# Designing a nanobody against a DUF2007 protein

The target was a DUF2007 domain-containing protein from Flavobacteriaceae.

Target sequence: MNKDEKTTRIFTGSAIVAQPLINSLSEMDINPIIRDDHQSGILSGFAAGVPGQIRMYIRNEEVTLAKSVIDNFLESIEN

Starting nanobody, numbered sequentially along the chain: EVQLVESGGGVVQPGGSLRLSCVASRIILRDRATAWYRQTPGNQRDWLATIAKSGSPYYADSVKGRFTVSRDNAKNTVYLQMNSLRPEDTALYYCRDLKDSYWGQGTLVTVSS

Predicted structure:
């Protein structure tokens, strides 16, 4: 199996903070895969994540066309 | 059958301009993001530009400032205006529907003196 065949993580943080990124990607017909760190930690017996924290992934083929949207978003939340 | 049909390719001199068209049938482009790609023999297709559902444009660094993507919803057509063309822009140009990944068959652009 190709080791990078599926997805790349593009964001880790608050689900509320991520909403503008989700909206911008949807305008490009990109629907990211979202995983909830808190629920994962609870189910494994460790509360490893912060409540409301998510990891967000897009398909590897989408990275180049989404790069400017992702970079602009990450800069906007830097402060 | 969903079809995307590119046109407007041809032979131009360096520094010239061309406008490519991508006409869609059986899908409505105003509700979808549409992208332009190009391909040279033996290489993968390179992304160039996307027009989002809202009409906002996005460009690869290699074409920013020279290429403009736009959409005419009444004609169900997406355009790529190519200015200041260079020999390295010689390629087969494709449009792609990003929602369902439909591709056109391509239109050839040749930039040579």

All structures and binding effects here are computed predictions that experiments would have to confirm.

## CDR1 and CDR2 along the target's Ser26 to Asp29

Trial 1 made the replacements R32K and A33L in the binder's CDR1, and predicted affinity fell sharply. Arg32 had only grazed target Asp29, while Ala33 had nestled against target Met28 and Asp29, hydrogen bonding to the latter through its backbone. The variant could not be placed reliably on the target. Leucine may be too bulky for so close an approach, though the loss of arginine could also have mattered.

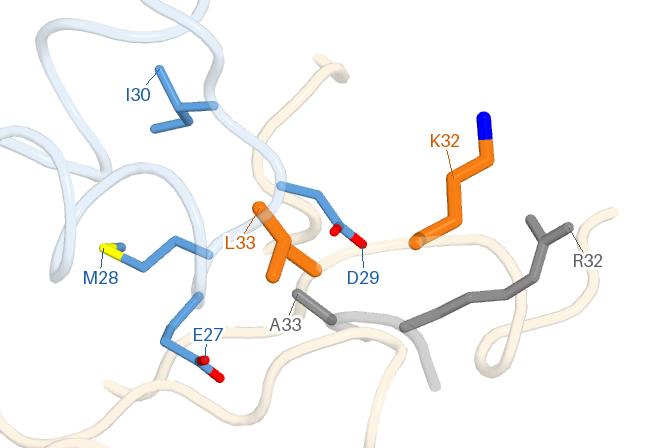
A33L and R32K near target Glu27, Met28, Asp29 and Ile30, with old side chains in gray, new ones in orange and target residues in blue. The close-ups each come from a single predicted structure, whose polar contacts are dashed; the discussion ignores those that don't recur across predictions.

Trial 2 paired K53T with Y58F in CDR2 and ranked far worse. Lys53 had hydrogen bonded to the backbones of target Ser26 and Glu27 and formed a salt bridge with Asp29. Tyr58 had rested on target Met28 and Val69. The replacements removed a positive charge and the ring's hydroxyl, but with no dependable model of the complex, their effects could not be separated.

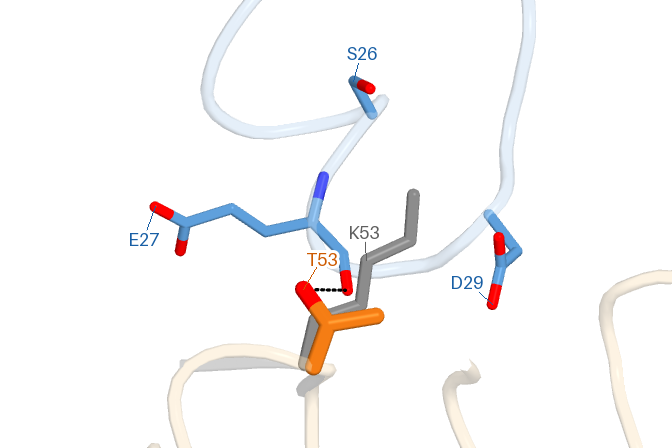
K53T beside target Ser26, Glu27 and Asp29.

With A33G and S54G, trial 3 was much less likely to bind, by the model. Glycine took away the Ala33 methyl beside target Met28 and the Ser54 hydroxyl that had hydrogen bonded to target Glu27. No clear binding arrangement emerged. Glycines also add flexibility, which may have loosened the backbone hydrogen bonds at both positions.

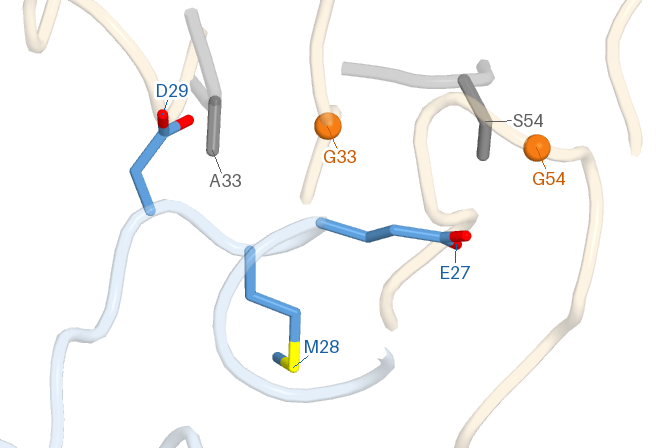
A33G and S54G with target Glu27, Met28 and Asp29.

Trial 4 tried R32H and K53Y, and predicted affinity was far lower. Both long, positive side chains had been near target Asp29, and rigid, largely neutral rings are plausibly poorer partners for that acid. The variant's position was too uncertain to check this.

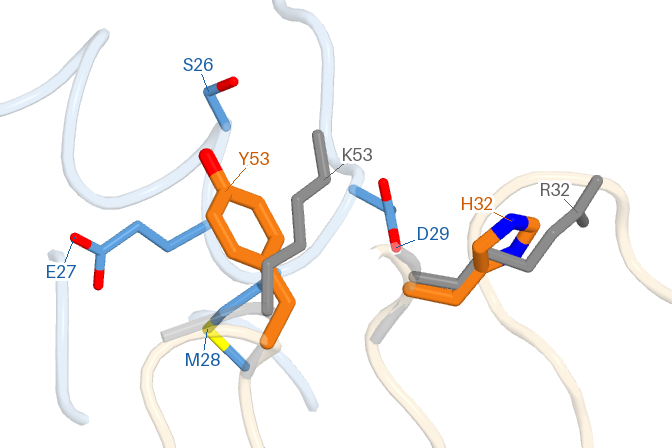
K53Y and R32H near target Ser26, Glu27, Met28 and Asp29.

In trial 5, K53Q and the CDR3 replacement R96E were together predicted to be very harmful. Glutamine could not keep the Lys53 salt bridge to target Asp29, and glutamate put a negative charge where Arg96 had paired with target Glu61. Repulsion is a reasonable guess, although the model settled on no trustworthy complex.

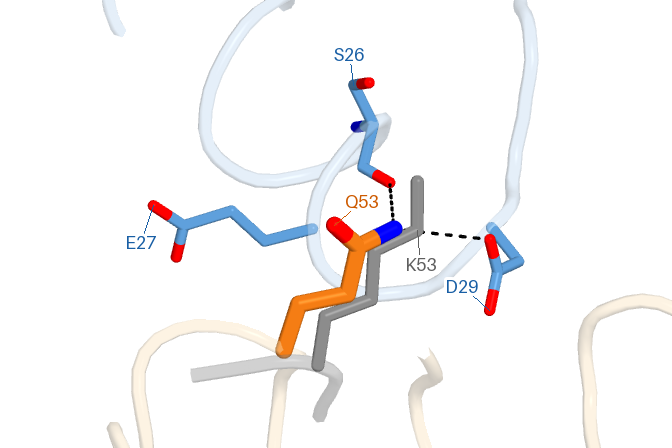
K53Q beside target Ser26, Glu27 and Asp29.

Trial 6 introduced A52R and S54K in CDR2 and ranked much worse. Ala52 had lain against target Glu27, and Ser54 had hydrogen bonded to it. Positive charges might seem a natural match for a glutamate, yet the variant found no convincing fit. Long side chains probably lacked room where the loop ran so close to the target.

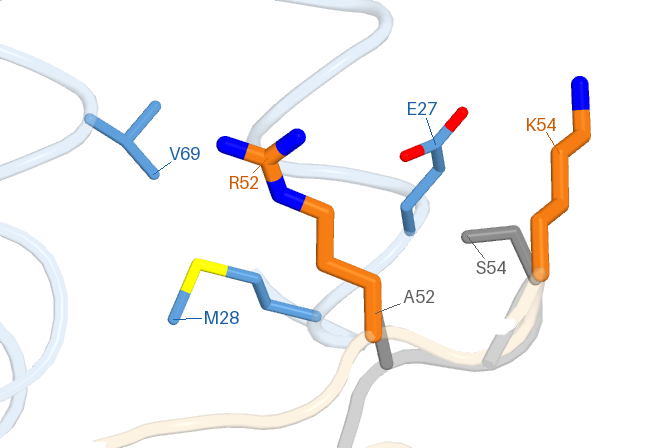
A52R and S54K with target Glu27, Met28 and Val69.

Trial 7 combined A52H with Y58N, and predicted affinity dropped steeply. Histidine brought a ring into alanine's small space beside target Glu27, while asparagine removed the aromatic surface covering target Met28 and Val69. Either could explain why the binding geometry became uncertain.

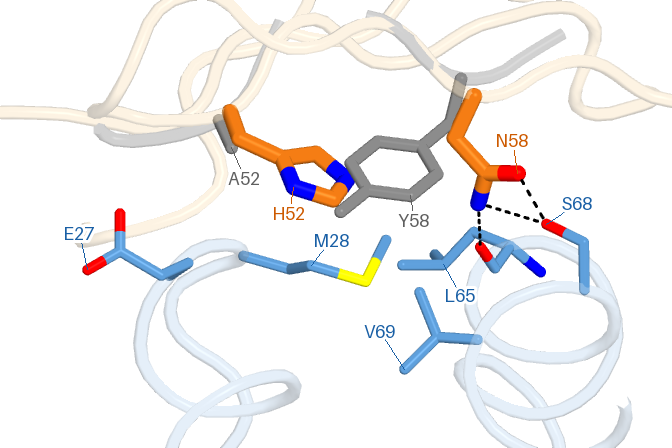
Y58N and A52H near target Glu27, Met28, Leu65, Ser68 and Val69.

After A52I and K99H in trial 8, the design was less likely to bind, by the model. Isoleucine added branched bulk next to target Glu27, and histidine replaced a CDR3 lysine that had leaned on target Asp29. The new contacts could not be read with confidence, but crowding at position 52 was again a candidate. The starting nanobody remained the best design so far.

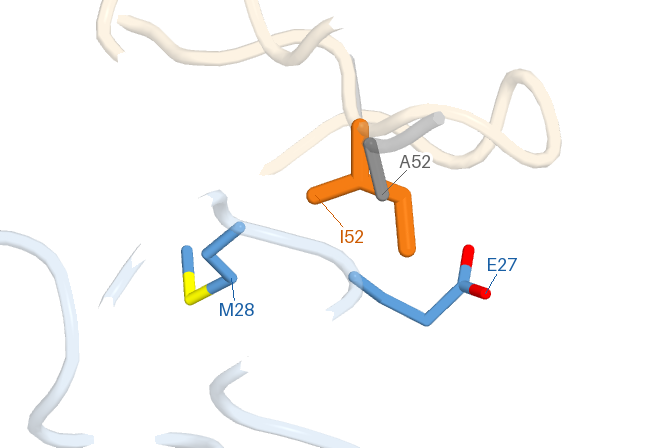
A52I beside target Glu27 and Met28.

## The charged residues of CDR3 and the turn of CDR2

Trial 9 made D31Y in CDR1 and R96K in CDR3, and predicted affinity rose. Neither aspartate nor tyrosine at position 31 touched the target consistently. Lys96 gave up the salt bridge from Arg96 to target Glu61 and gained no steady partner. The contacts do not explain the improvement, though they suggest that this salt bridge was dispensable. Both replacements were carried forward.

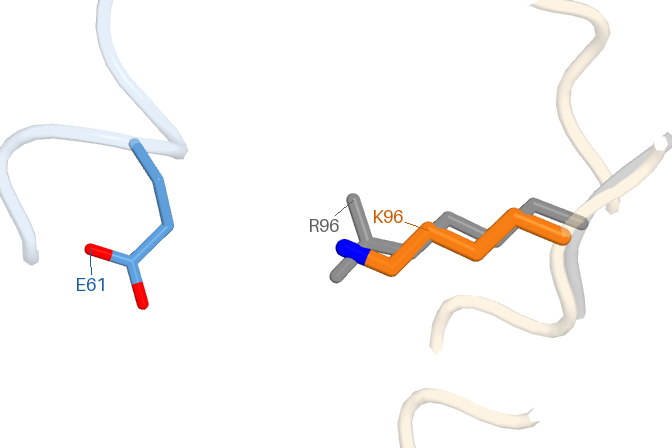
R96K with target Glu61.

Trial 10 added A52G and the CDR3 replacement S101D, and it ranked better still. Ser101 had lacked a steady contact, whereas Asp101 formed a salt bridge with target Arg59. Gly52 touched target Glu27 more lightly than alanine had, and the neighboring Lys53 gained hydrogen bonds to target Ser26 and Glu27. Removing the methyl may have let the loop settle closer, but the new charge pair could equally account for the gain. This became the best design so far.

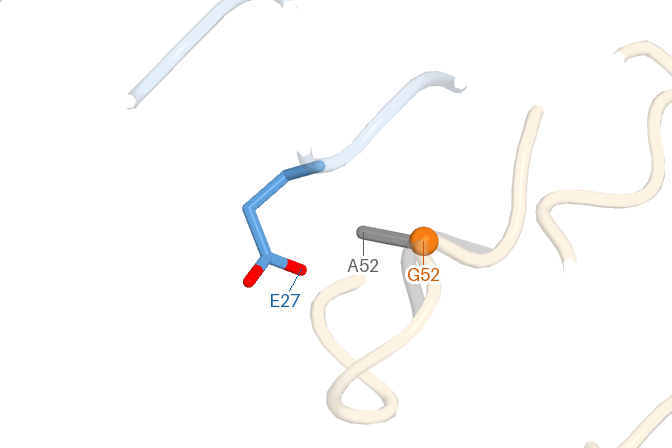
A52G beside target Glu27.

## Binder Arg32 and the loops around it

In trial 11, R32S and G52T left predicted affinity far lower. Ser32 brushed target Asp29 much as arginine had. Thr52 pressed against target Glu27 more than glycine did, and Lys53 lost its newly gained hydrogen bonds. The branched side chain may have propped the loop away from the target, though R32S could share the blame.

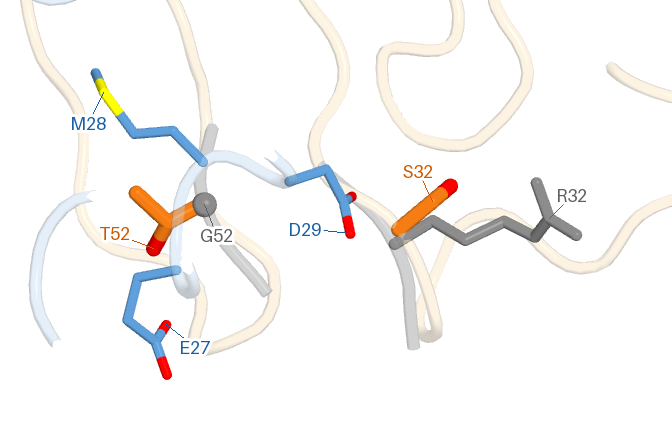
G52T and R32S near target Glu27, Met28 and Asp29.

Trial 12 brought R32K and Y58N together and ranked far below the best design so far. Lysine kept the positive charge near target Asp29, but asparagine could not replace the broad tyrosine ring over target Met28 and Val69. The model gave no reliable placement, so lost hydrophobic contact remains only a possible cause.

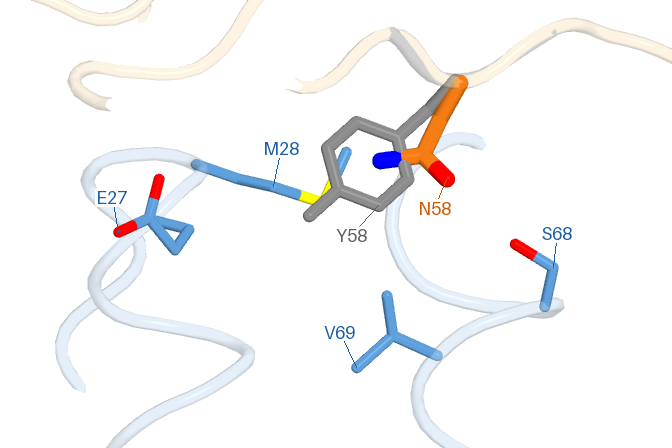
Y58N near target Glu27, Met28, Ser68 and Val69, with the variant overlaid on the earlier design's pose.

R32Y and K53Q, in trial 13, were predicted to be strongly harmful. Like trial 4, this removed both positive charges from beside target Asp29, and it also disturbed the side chain that hydrogen bonded to target Ser26. How the variant would sit on the target was unresolved.

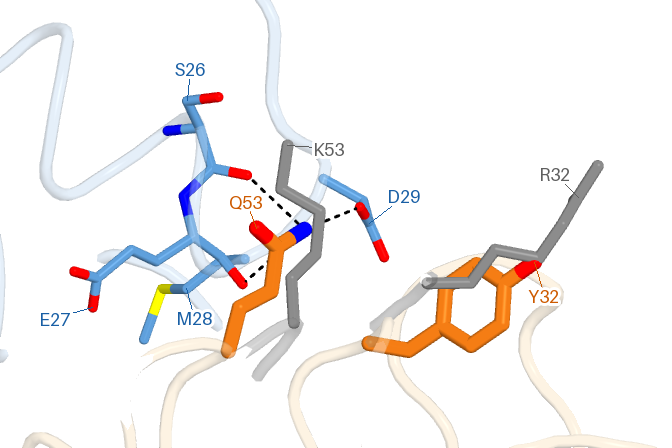
K53Q and R32Y with target Ser26, Glu27, Met28 and Asp29.

Trial 14 tested R32S with S54T, and predicted affinity fell a long way. Thr54 kept serine's hydrogen bonds to target Glu27 and added close contact with it, as did Tyr58. Ser32 still skimmed target Asp29. These contacts do not account for the drop. Arg32 may contribute something less visible, such as loop shape or longer-range attraction to this acidic surface.

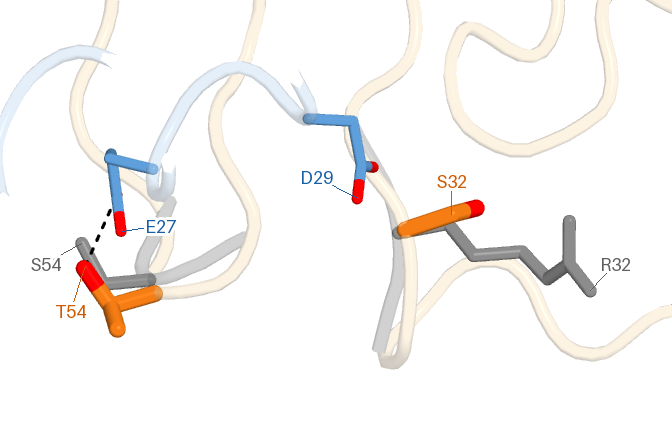
S54T and R32S near target Glu27 and Asp29.

Trial 15 paired R32S with K99R and was much less likely to bind, by the model. Arg99 lay against target Asp29 as lysine had, and position 32 kept its faint touch. Again the contacts offered no explanation. Every variant lacking Arg32 had fared very poorly, which pointed toward that residue, although it was never replaced alone.

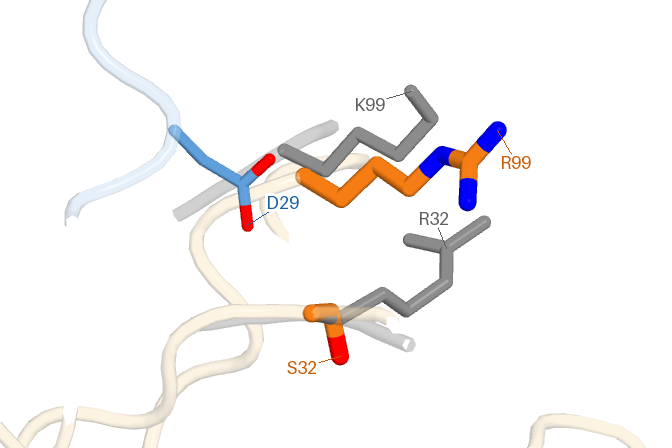
K99R and R32S around target Asp29.

## The loops around the target's Asp29 and Leu65

Trial 16 made L98I and K99R in CDR3 and ranked worse. Ile98 kept leucine's contact with target Leu65 and also reached Asp29, while Tyr58 picked up contact with target Glu27. Arg99 formed a salt bridge to Asp29, but Lys53 lost its own. The acid seems to have merely switched partners, and the contacts leave the decline itself unexplained.

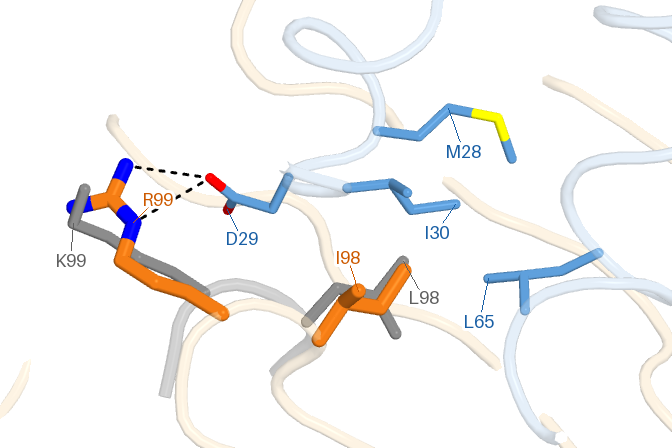
L98I and K99R with target Met28, Asp29, Ile30 and Leu65.

With K53T and L98H in trial 17, predicted affinity was higher, and both were carried forward. His98 traded leucine's contact with target Leu65 for contacts with Asp29 and Glu62, including a hydrogen bond to Glu62. A polar ring plausibly suits those acids better than leucine does. Thr53 gave up the bonds to target Ser26 and Asp29, but stayed against Glu27 and kept the hydrogen bond between their backbones.

Lys53 was therefore not essential in this setting. The different outcome of K53T in trial 2 could reflect Y58F there, or the other replacements present here.

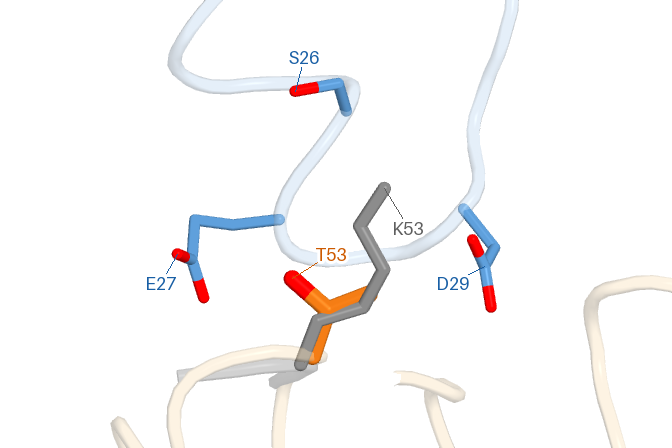
K53T next to target Ser26, Glu27 and Asp29.

Trial 18 tried A33S and G52Q, and predicted affinity fell heavily. Serine put a hydroxyl where Ala33 had met target Met28 and Asp29, and glutamine added a long side chain where Gly52 had just cleared target Glu27. No credible complex emerged. Crowding would fit the other enlargements at position 52, but A33S may have contributed too.

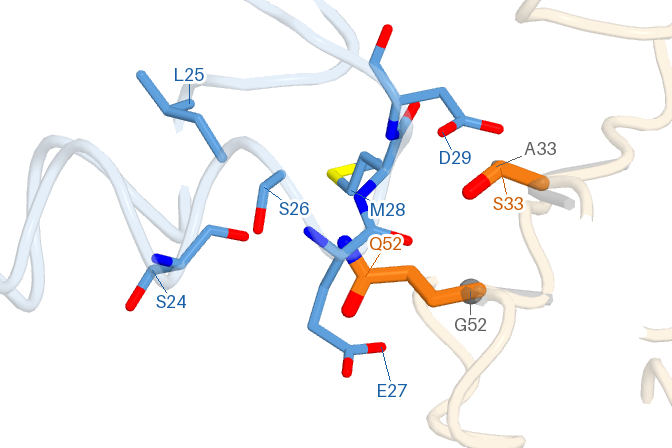
A33S and G52Q along target Ser24 to Asp29, with the variant overlaid on the earlier design's pose.

## What this target wants from a binder

The best design overall came from trial 17 and carried D31Y, A52G, K53T, R96K, L98H and S101D. It ranked far better than the starting nanobody, and its interface was predicted with confidence.

Final sequence: EVQLVESGGGVVQPGGSLRLSCVASRIILRYRATAWYRQTPGNQRDWLATIGTSGSPYYADSVKGRFTVSRDNAKNTVYLQMNSLRPEDTALYYCKDHKDDYWGQGTLVTVSS

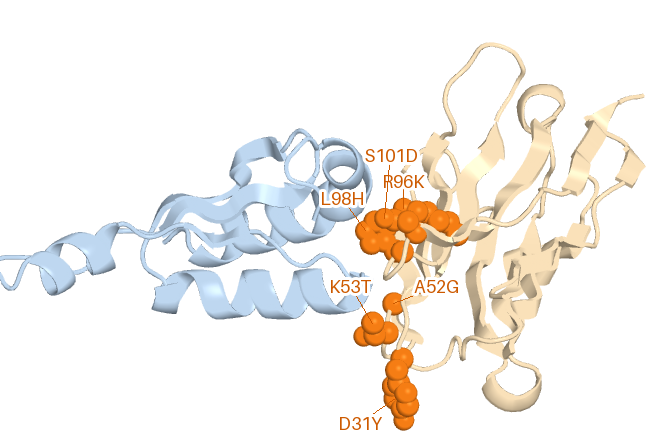
The whole final complex, with the target in pale blue, the binder in pale orange and side chains that differ from the start as orange spheres.

The predictions favor a binder that hugs the target's Glu27, Met28 and Asp29 with small residues and backbone hydrogen bonds. That means alanine at binder position 33, glycine or alanine at 52, and serine at 54 to hydrogen bond with Glu27. Position 53 worked as lysine or, alongside His98, as threonine, with its backbone bonded to that of Glu27.

The target's hydrophobic surface was covered by binder Tyr58 on Met28 and Val69, Thr50 on Met28, and framework Trp47 on Thr64 and Leu65. The last two binder positions were never varied. In CDR3, the predictions favor polar partners for the target's charges: His98 at Glu62, Lys99 beside Asp29 and Asp101 at Arg59. Binder Lys96 also ended up near Arg59, a like charge that may be a remaining weakness.

The predictions argue against anything larger than alanine at position 52, and against replacing Arg32, Ala33, Ser54, Tyr58 or Lys99. Arg32 appears worth keeping despite its slight contact. Because every trial changed two residues, these preferences are inferred from patterns across pairs, and none was shown for a single replacement.